# Mutations at the interface between a nanobody and an ArnR1-like winged helix domain

The starting design was a 126-residue nanobody that lay with its CDR2 and CDR3 loops against an ArnR1-like winged helix-turn-helix domain-containing protein from unclassified Thermoplasmatales. All structures and binding effects described here came from calculation, not experiment. Residues are numbered sequentially along each chain, not by an antibody scheme.

Target sequence: MENELELIKRHIHVFKILKEKQPLGINKLSEITKYPKHMIRYSLRILEQDKLIKPSSKGAITSKESSEVMKLFKKSLDKIGRTIEEIKREN

Starting nanobody: DVQLVESGGGLVQAGGSLRLSCAASGFTFSDYLMYWGRQAPGKGREWVSGITRDGSDIAYASSVKGRFTISRDNAKNTLYLQMNNLKPEDTALYYCVKTLDPYDYPDADDLEDNYWGQGTQVTVSS

A model of the two together, with the target as the first chain:
């Protein structure tokens, strides 16, 4: 559970940096974030699968769909938060 | 083994055209971003053009934009560079360049961390 949340936080961190400073490749992202390159590569793969980013010939960039996808993701996080509160009440 | 075999270079007059080809083998071509690079006499290696895995994004160095066209044929494992309106400053050894890892996101200025072919010579006379 906590490891999955830390992974999601890393993916979102990488996405936010791309939104501000794109295009960026693995080496630049690793330098900026201080995450090892293999973690950046994995995060970029997940972000691309979810259509938040796409490759370009100069590095990763955010997709045109990214705002809509992020909106749906935030709705999913809200639902998870409500479910967690239900679990805590049931003991 | 990974192999990148460039062809189509030669001697051409200024204003002329050449089409370079790069035959790729030893890896799943469609999983990789591909580039053309070049090295003029007495100069360092220069990025020329890049193309994404599915061909949906293409970029060029400012010195060649509007004159060169990169393309790929994933069914034939081949990368192409159409060079039009050639100038003497385009004289260089032209290389097909493959990223080291599939599904990679290299920075444009990280050329040295990639796999370079043997090159094909392009010489443009004035």
């Amino acid at each position: 559970m906590e490891n999955e949340l830390e992974l999601i936080k890393r993916h979102i961190h990488v996405f936010k940096i791309l939104k501000e400073k794109q295009p960026l490749g693995i080496n630049k992202l690793s330098e900026i974030t201080k995450y090892p390159k293999h973690m950046i590569r994995y995060s970029l793969r997940i972000l691309e699968q979810d259509k938040l980013i796409k490759p370009s010939s100069k590095g990763a960039i955010t997709s045109k769909e990214s705002s809509e996808v992020m909106k749906l993701f935030k709705k999913s996080l809200d639902k998870i938060g409500r479910t967690i509160e239900e679990i805590k009440r049931e003991n | 083994d990974v192999q990148l075999v460039e062809s189509g270079g030669g001697l051409v007059q200024a204003g002329g055209s050449l089409r370079l080809s790069c035959a790729a083998s030893g890896f799943t071509f469609s999983d990789y971003l591909m580039y053309w690079g070049r090295q003029a006499p007495g100069k360092g290696r220069e990025w020329v053009s890049g193309i994404t895995r599915d061909g949906s994004d293409i970029a060029y160095a400012s010195s060649v934009k509007g004159r060169f066209t990169i393309s790929r044929d994933n069914a034939k494992n081949t990368l192409y560079l159409q060079m039009n309106n050639l100038k003497p400053e385009d004289t260089a050894l032209y290389y097909c360049v493959k990223t080291l890892d599939p599904y990679d996101y290299p920075d444009a200025d990280d050329l040295e961390d990639n796999y370079w072919g043997q090159g094909t010579q392009v010489t443009v006379s004035s």

In CDR2, Thr52, Asp57 and Ala59 lined the target's Pro55–Lys58 stretch, and Arg53 formed a salt bridge with target Glu48. In CDR3, Tyr105 rested among target Leu44, Glu48, Ile53, Pro55 and Ala60, while Asp107 hydrogen-bonded to the backbone of target Gly25, Asn27 and Lys28. Binder Asp101 and Asp104 paired with target Arg41, Asp109 paired with Lys28, and Asp110 bonded to Asn27. Each candidate was made from the running best and compared with it.

## Y105R and D107L

Y105R with D107L greatly reduced predicted binding, and the candidate could not be placed reliably on the target. Arginine brought charge to a largely nonpolar patch, while leucine could not accept the hydrogen bonds that binder Asp107 had received from the target backbone. Either might have been responsible.

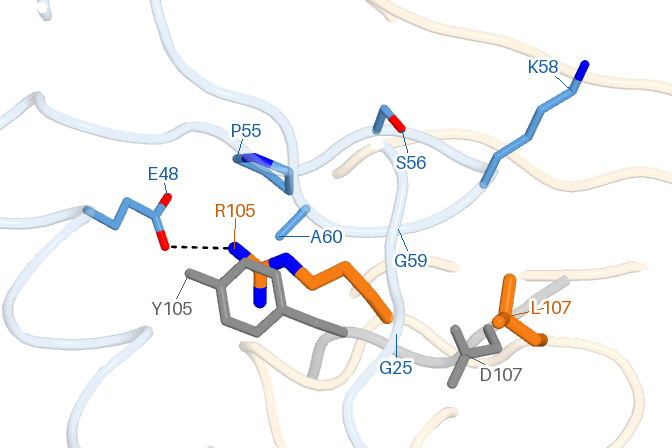
Y105R and D107L near target Gly25, Glu48, Pro55 and Ala60, with old side chains gray, new ones orange and target residues blue. Throughout, dashed lines are the polar contacts of just the one model drawn; a bond that most other predictions lack is treated as absent in the text.

## P102Y and D110V

Predicted affinity was lower with P102Y and D110V. Binder Pro102 had grazed target Arg45, whereas tyrosine found no lasting partner. Val110 still touched target Asn27 but could not hydrogen-bond to it. That loss, or the removal of a loop-stiffening proline, may explain the decline.

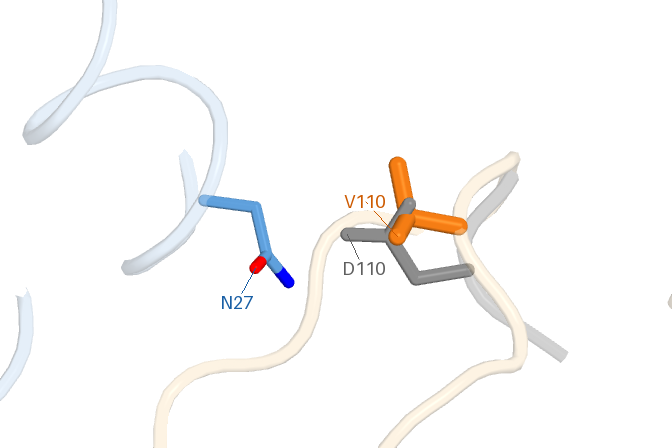
D110V beside target Asn27.

## A59F and D107N

The pairing of A59F and D107N was computed to be strongly unfavorable, leaving no dependable binding geometry. Phenylalanine added bulk where binder Ala59 had fitted against target Ser57 and Lys58. Asparagine kept the shape of Asp107 but lacked its charge, which probably suited the backbone NH groups at the start of the target's helix.

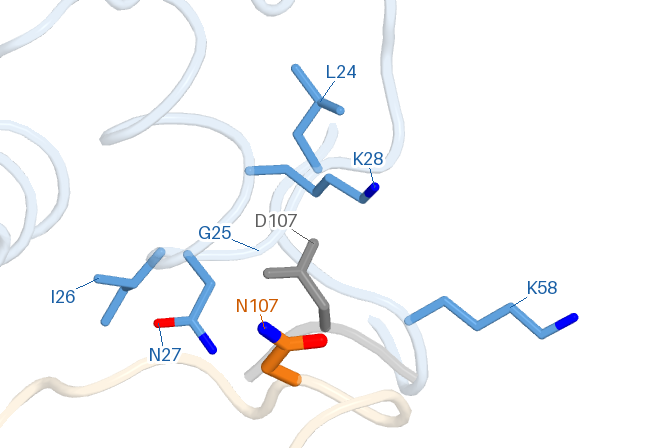
D107N with target Gly25, Ile26, Asn27 and Lys28.

## T52M, P102D and D104V

Together, T52M, P102D and D104V sharply lowered predicted affinity. The arrangement of the complex became uncertain, so no new contacts could be assigned. Valine could not reproduce binder Asp104's salt bridge to target Arg41, and methionine may have crowded target Pro55 and Ser56.

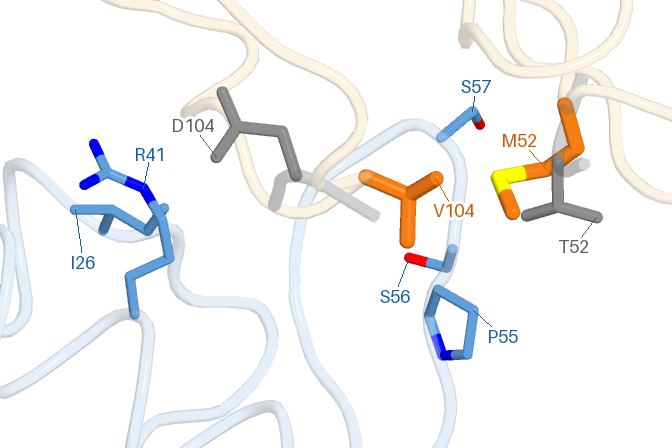
T52M and D104V with target Ile26, Arg41, Pro55 and Ser56.

## D101K and D110Y

D101K and D110Y improved predicted binding, and this candidate became the running best. Binder Lys101 gave up the salt bridge to target Arg41 but still lay against it. Tyr110 reached farther than aspartate, covering target Asn27 and Lys28 and hydrogen-bonding to Glu31. This broader contact plausibly outweighed the lost ion pair, although the mutations were not tested separately.

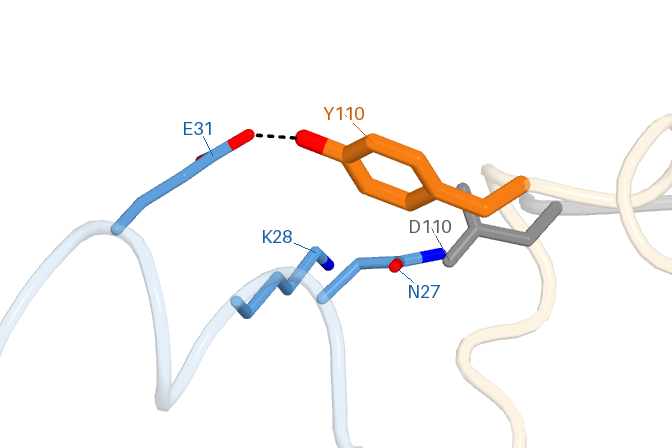
D110Y with target Asn27, Lys28 and Glu31.

## R53I and P106M

R53I combined with P106M was computed to be unfavorable. Binder Ile53 exchanged the salt bridge with target Glu48 for a hydrogen bond from its own backbone, and Met106 made a main-chain bond to target Gly59. The nanobody shifted, drawing Thr52 and Asp57 off target Ser56. The new bonds apparently did not compensate for the rearrangement.

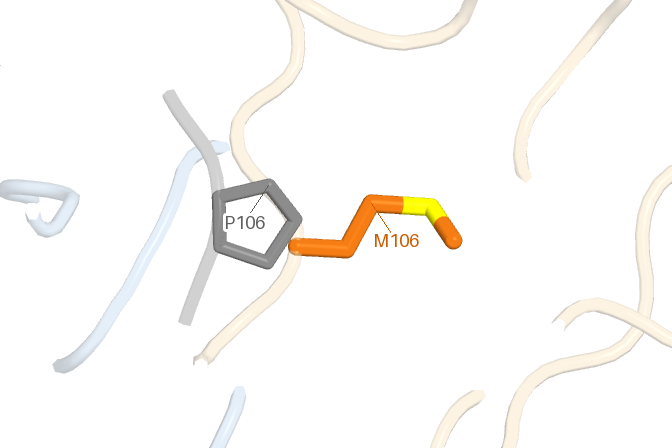
P106M, with no target residue close enough to be drawn.

## T52N and I58L

With T52N and I58L, predicted binding was reduced. Binder Thr52 had sat against target Ser56, but asparagine only brushed Pro55. Position 58 stayed marginal to target Ser57 with either side chain, so the loss of threonine's compact fit seemed the likelier cause.

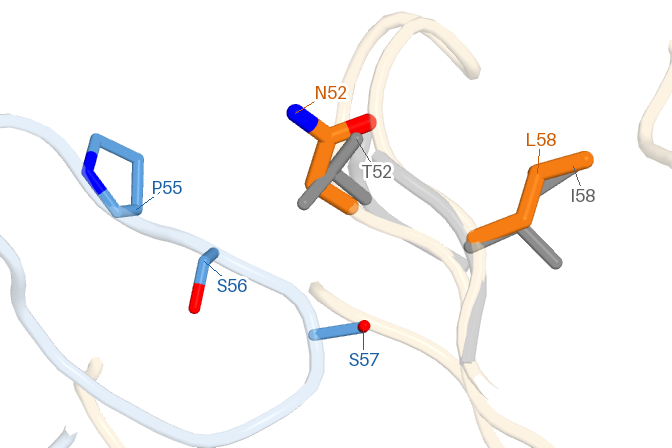
T52N and I58L near target Pro55, Ser56 and Ser57.

## D109S and Y110R

D109S and Y110R left predicted binding essentially unchanged and were not retained. Binder Ser109 lost the salt bridge to target Lys28, while Arg110 formed one with target Glu31 in place of tyrosine's hydrogen bond. The gain and loss may have offset each other.

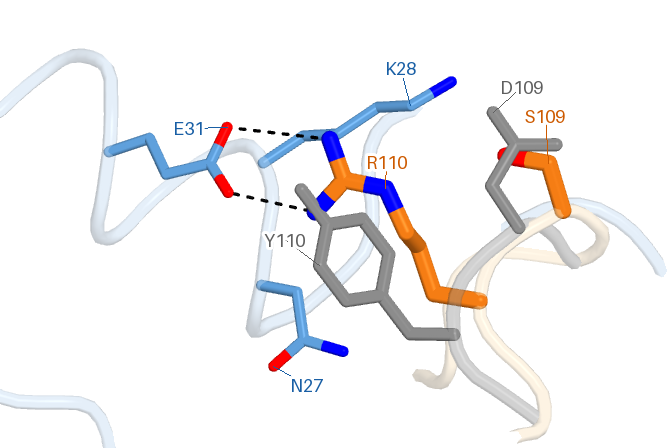
D109S and Y110R with target Asn27, Lys28 and Glu31.

## T52Y, D57H and D107Q

Predicted affinity was far lower after T52Y, D57H and D107Q, and no trustworthy complex emerged. The first two mutations put rings where small binder residues had fitted against target Ser56 and Ser57. The third placed a longer, neutral side chain at the target's helix start, so both loops were probably disturbed.

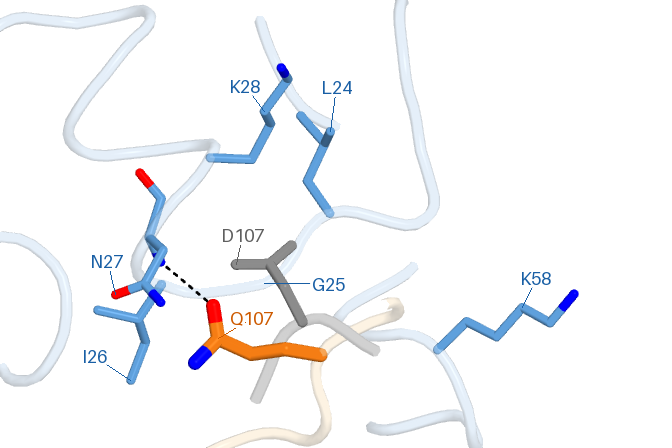
D107Q with target Gly25, Ile26, Asn27 and Lys28.

## Y105F and D113Y

Y105F with D113Y was computed to be about neutral, and the running best stayed. Binder Phe105 kept the main-chain bond to target Ile26 and the nonpolar contacts, adding Ile53, but lost the hydrogen bond to Glu48. Position 113 remained peripheral, now skimming target Lys37 instead of Asn27. The Tyr105 hydroxyl therefore appeared dispensable.

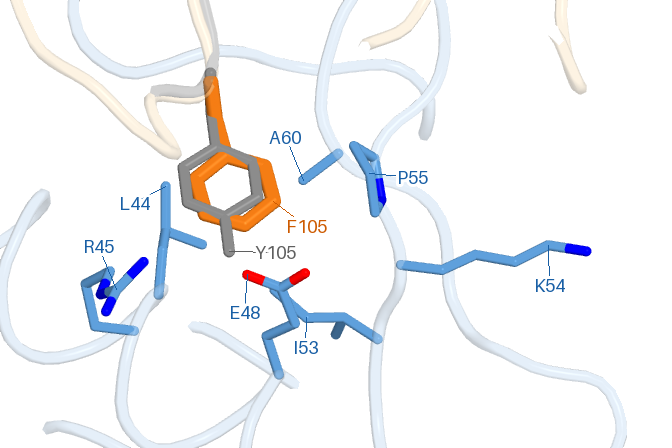
Y105F among target Leu44, Glu48, Ile53, Pro55 and Ala60.

## R53L and Y105I

R53L and Y105I gave higher predicted affinity, and both were carried forward. Binder Leu53 lost the bridge to target Glu48 and made no persistent contact. Ile105 retained the main-chain bond to target Ile26 and nestled against Pro55, Gly59 and Ala60, releasing Leu44 and Glu48. Binder Ala108 gained a main-chain bond to target Lys58, and Asp104 met Ile26, suggesting that the smaller side chain let CDR3 settle closer.

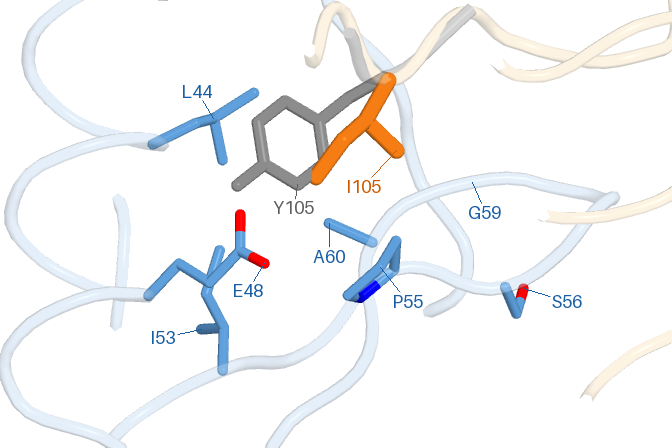
Y105I with target Leu44, Glu48, Pro55, Gly59 and Ala60.

## Y35P, I58T and P106V

The combination of Y35P, I58T and P106V was computed to be highly unfavorable, with no well-defined placement on the target. Proline removed the side chain through which binder Tyr35 had bonded to the backbone of target Ser57, and it may have distorted the nanobody's own strand. Ile58 and Pro106 had made only glancing contacts, so their contribution was unclear.

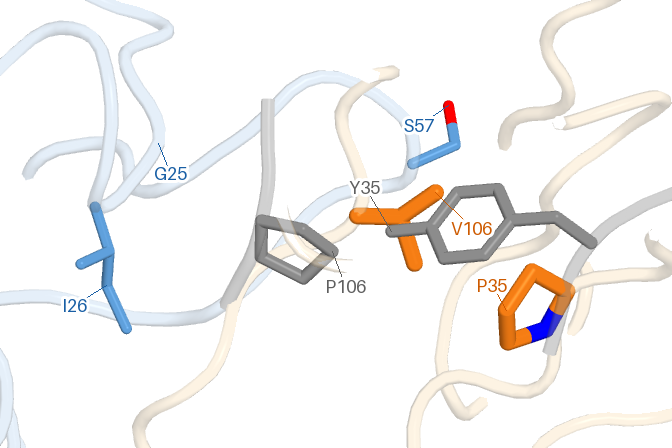
P106V and Y35P with target Gly25, Ile26 and Ser57.

## I105S, D107Q and D109N

Predicted binding was much reduced by I105S, D107Q and D109N, which left the docking unresolved. Serine offered little nonpolar surface to target Pro55 and Ala60, and the two amides removed the negative charges near target Lys28. Several CDR3 anchors were thus probably weakened at once.

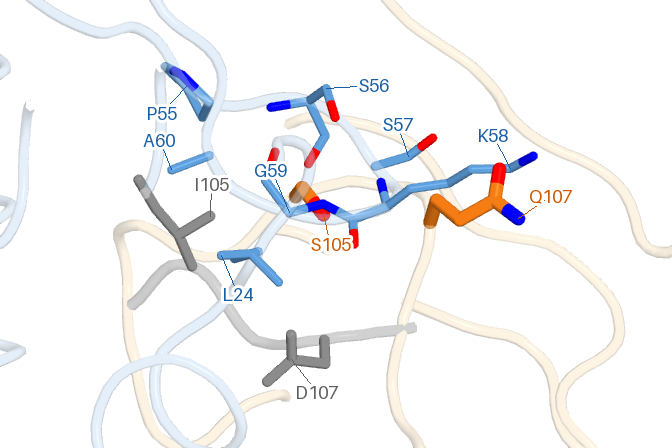
I105S and D107Q, overlaid on the earlier design's pose, near target Leu24, Pro55, Gly59 and Ala60.

## L53R, K101E and Y110K

L53R, K101E and Y110K improved predicted binding and gave a new running best. Binder Arg53 restored the salt bridge to target Glu48, and Lys110 formed one with Glu31 while lying along Asn27 and Lys28. Glu101 touched target Arg41 without a salt bridge, though it removed a like charge. Binder Leu33 and Thr52 gained contact with target Pro55, while Tyr35 and Tyr103 let go of Ser57 and Arg45, respectively. Better charge matching across the set was a plausible explanation.

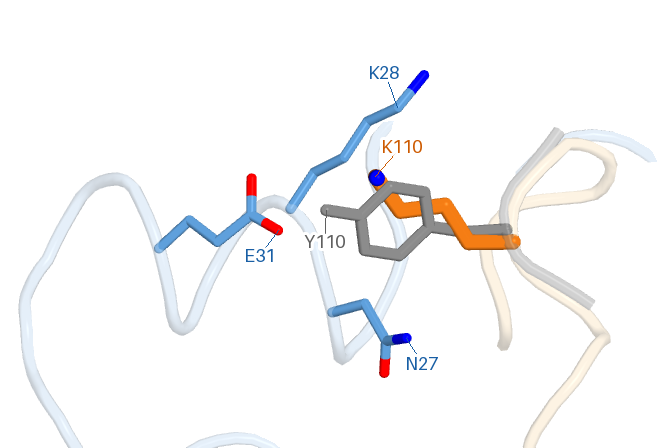
Y110K with target Asn27, Lys28 and Glu31.

## G50A, A59S and I105R

A candidate bearing G50A, A59S and I105R had far lower predicted affinity and no credible bound position. The first two mutations slightly enlarged binder residues beside target Ser57. Arginine at 105 again brought a long, charged side chain to a site where nonpolar ones had fitted, but its effect was not isolated.

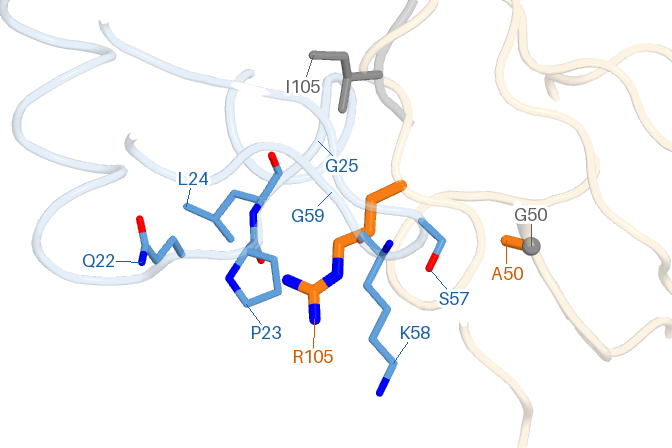
I105R and G50A, overlaid on the earlier design's pose, near target Gly25, Ser57, Lys58 and Gly59.

## R53Y, D104G and I105M

R53Y, D104G and I105M greatly reduced predicted binding. Binder Tyr53 leaned on target Pro55 instead of pairing with Glu48, and Gly104 abandoned target Ile26 and Arg41. Met105 kept the main-chain bond to Ile26 and reached target Leu44, Glu48 and Ile53, but binder Ala108 lost its bond to Lys58. Fuller contact at 105 apparently could not offset these losses.

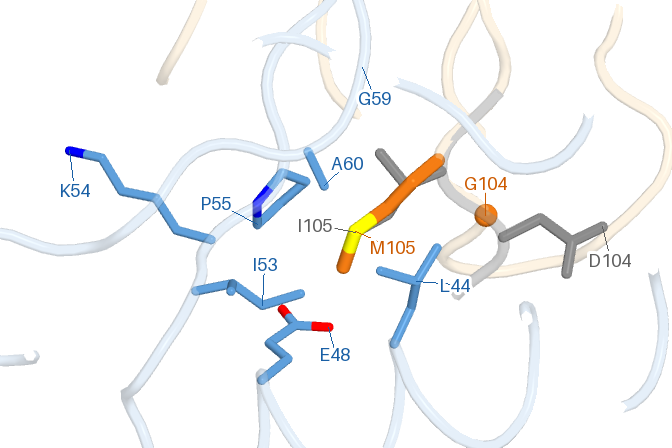
I105M and D104G, shown with target Leu44, Glu48, Ile53, Pro55 and Ala60.

## Y103M, D107L and D109N

The set Y103M, D107L and D109N was computed to be very unfavorable, and the nanobody's position became doubtful. Binder Tyr103 had only skirted target Arg45 and Glu48. The likelier costs were Asp107's hydrogen bonds to the target backbone and Asp109's salt bridge to target Lys28.

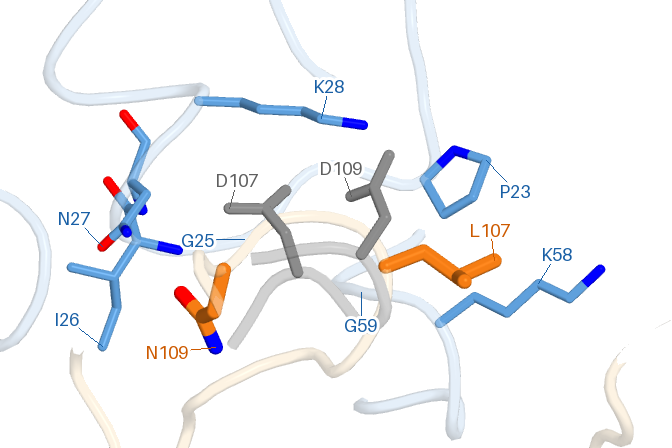
D107L and D109N, overlaid on the earlier design's pose, with target Gly25, Asn27 and Lys28.

## E101Y and D107M

E101Y and D107M lowered predicted affinity steeply, yielding no reliable model of the complex. Binder position 101 had already accommodated either charge beside target Arg41. Suspicion therefore fell mainly on Met107, which could not replace a carboxylate at the target's helix start.

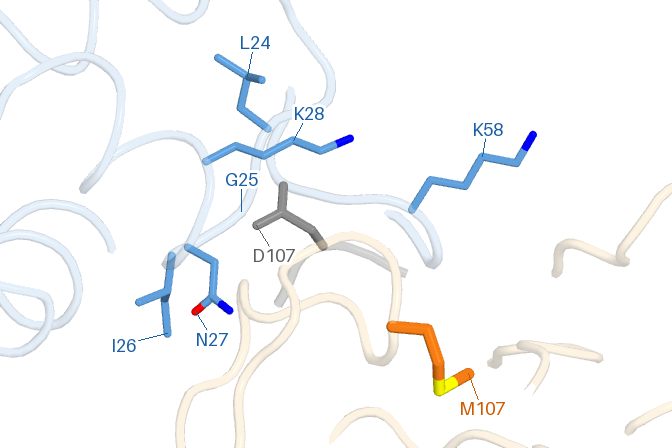
D107M, overlaid on the earlier design's pose, with target Gly25, Ile26, Asn27 and Lys28.

## E101H, Y103F and K110D

Predicted binding was effectively unchanged by E101H, Y103F and K110D, so they were not adopted. Binder His101 stayed against target Arg41, and Phe103 made firmer contact with Arg45. Asp110 traded the bridge to target Glu31 for a hydrogen bond to Asn27, suggesting that this position could be satisfied in several ways.

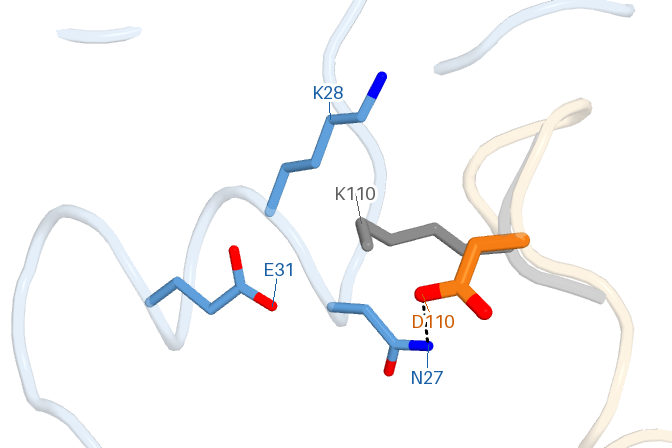
K110D with target Asn27, Lys28 and Glu31.

## The final design and what the target favored

The best design overall came from the L53R, K101E and Y110K candidate and differed from the start by D101E, Y105I and D110K. Its predicted affinity was much higher than the start's, and its interface was modelled with confidence, including a salt bridge from binder Asp113 to target Lys37.

Final nanobody: DVQLVESGGGLVQAGGSLRLSCAASGFTFSDYLMYWGRQAPGKGREWVSGITRDGSDIAYASSVKGRFTISRDNAKNTLYLQMNNLKPEDTALYYCVKTLEPYDIPDADKLEDNYWGQGTQVTVSS

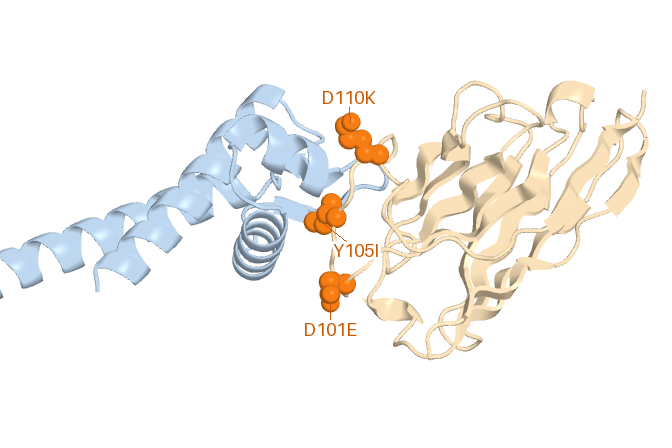
The final complex, with the target pale blue, the binder pale orange and side chains that differ from the start as orange spheres.

The predictions favored keeping aspartate at binder position 107, against the backbone of target Gly25, Asn27 and Lys28. Every candidate that replaced it lost a defined pose, although each also carried other mutations. At 105 they favored a hydrophobic side chain against target Pro55 and Ala60, with the main chain bonded to Ile26. Isoleucine appeared in the best design and aromatic rings were tolerated, whereas arginine and serine occurred only in candidates with far poorer predicted binding.

Around this core, the models favored complementary charges: binder Asp104 for target Arg41, Asp109 for Lys28, Arg53 for Glu48 and Lys110 for Glu31. Both candidates lacking Asp104 fared far worse, while the other pairings could be given up in some combinations, and position 101 was permissive. In CDR2, compact Thr52, Asp57 and Ala59 suited the target's Pro55–Lys58 stretch. On this computed evidence, the changes to avoid were added bulk along that stretch, a charged or small polar residue at 105, and removal of the carboxylates at 104 and 107.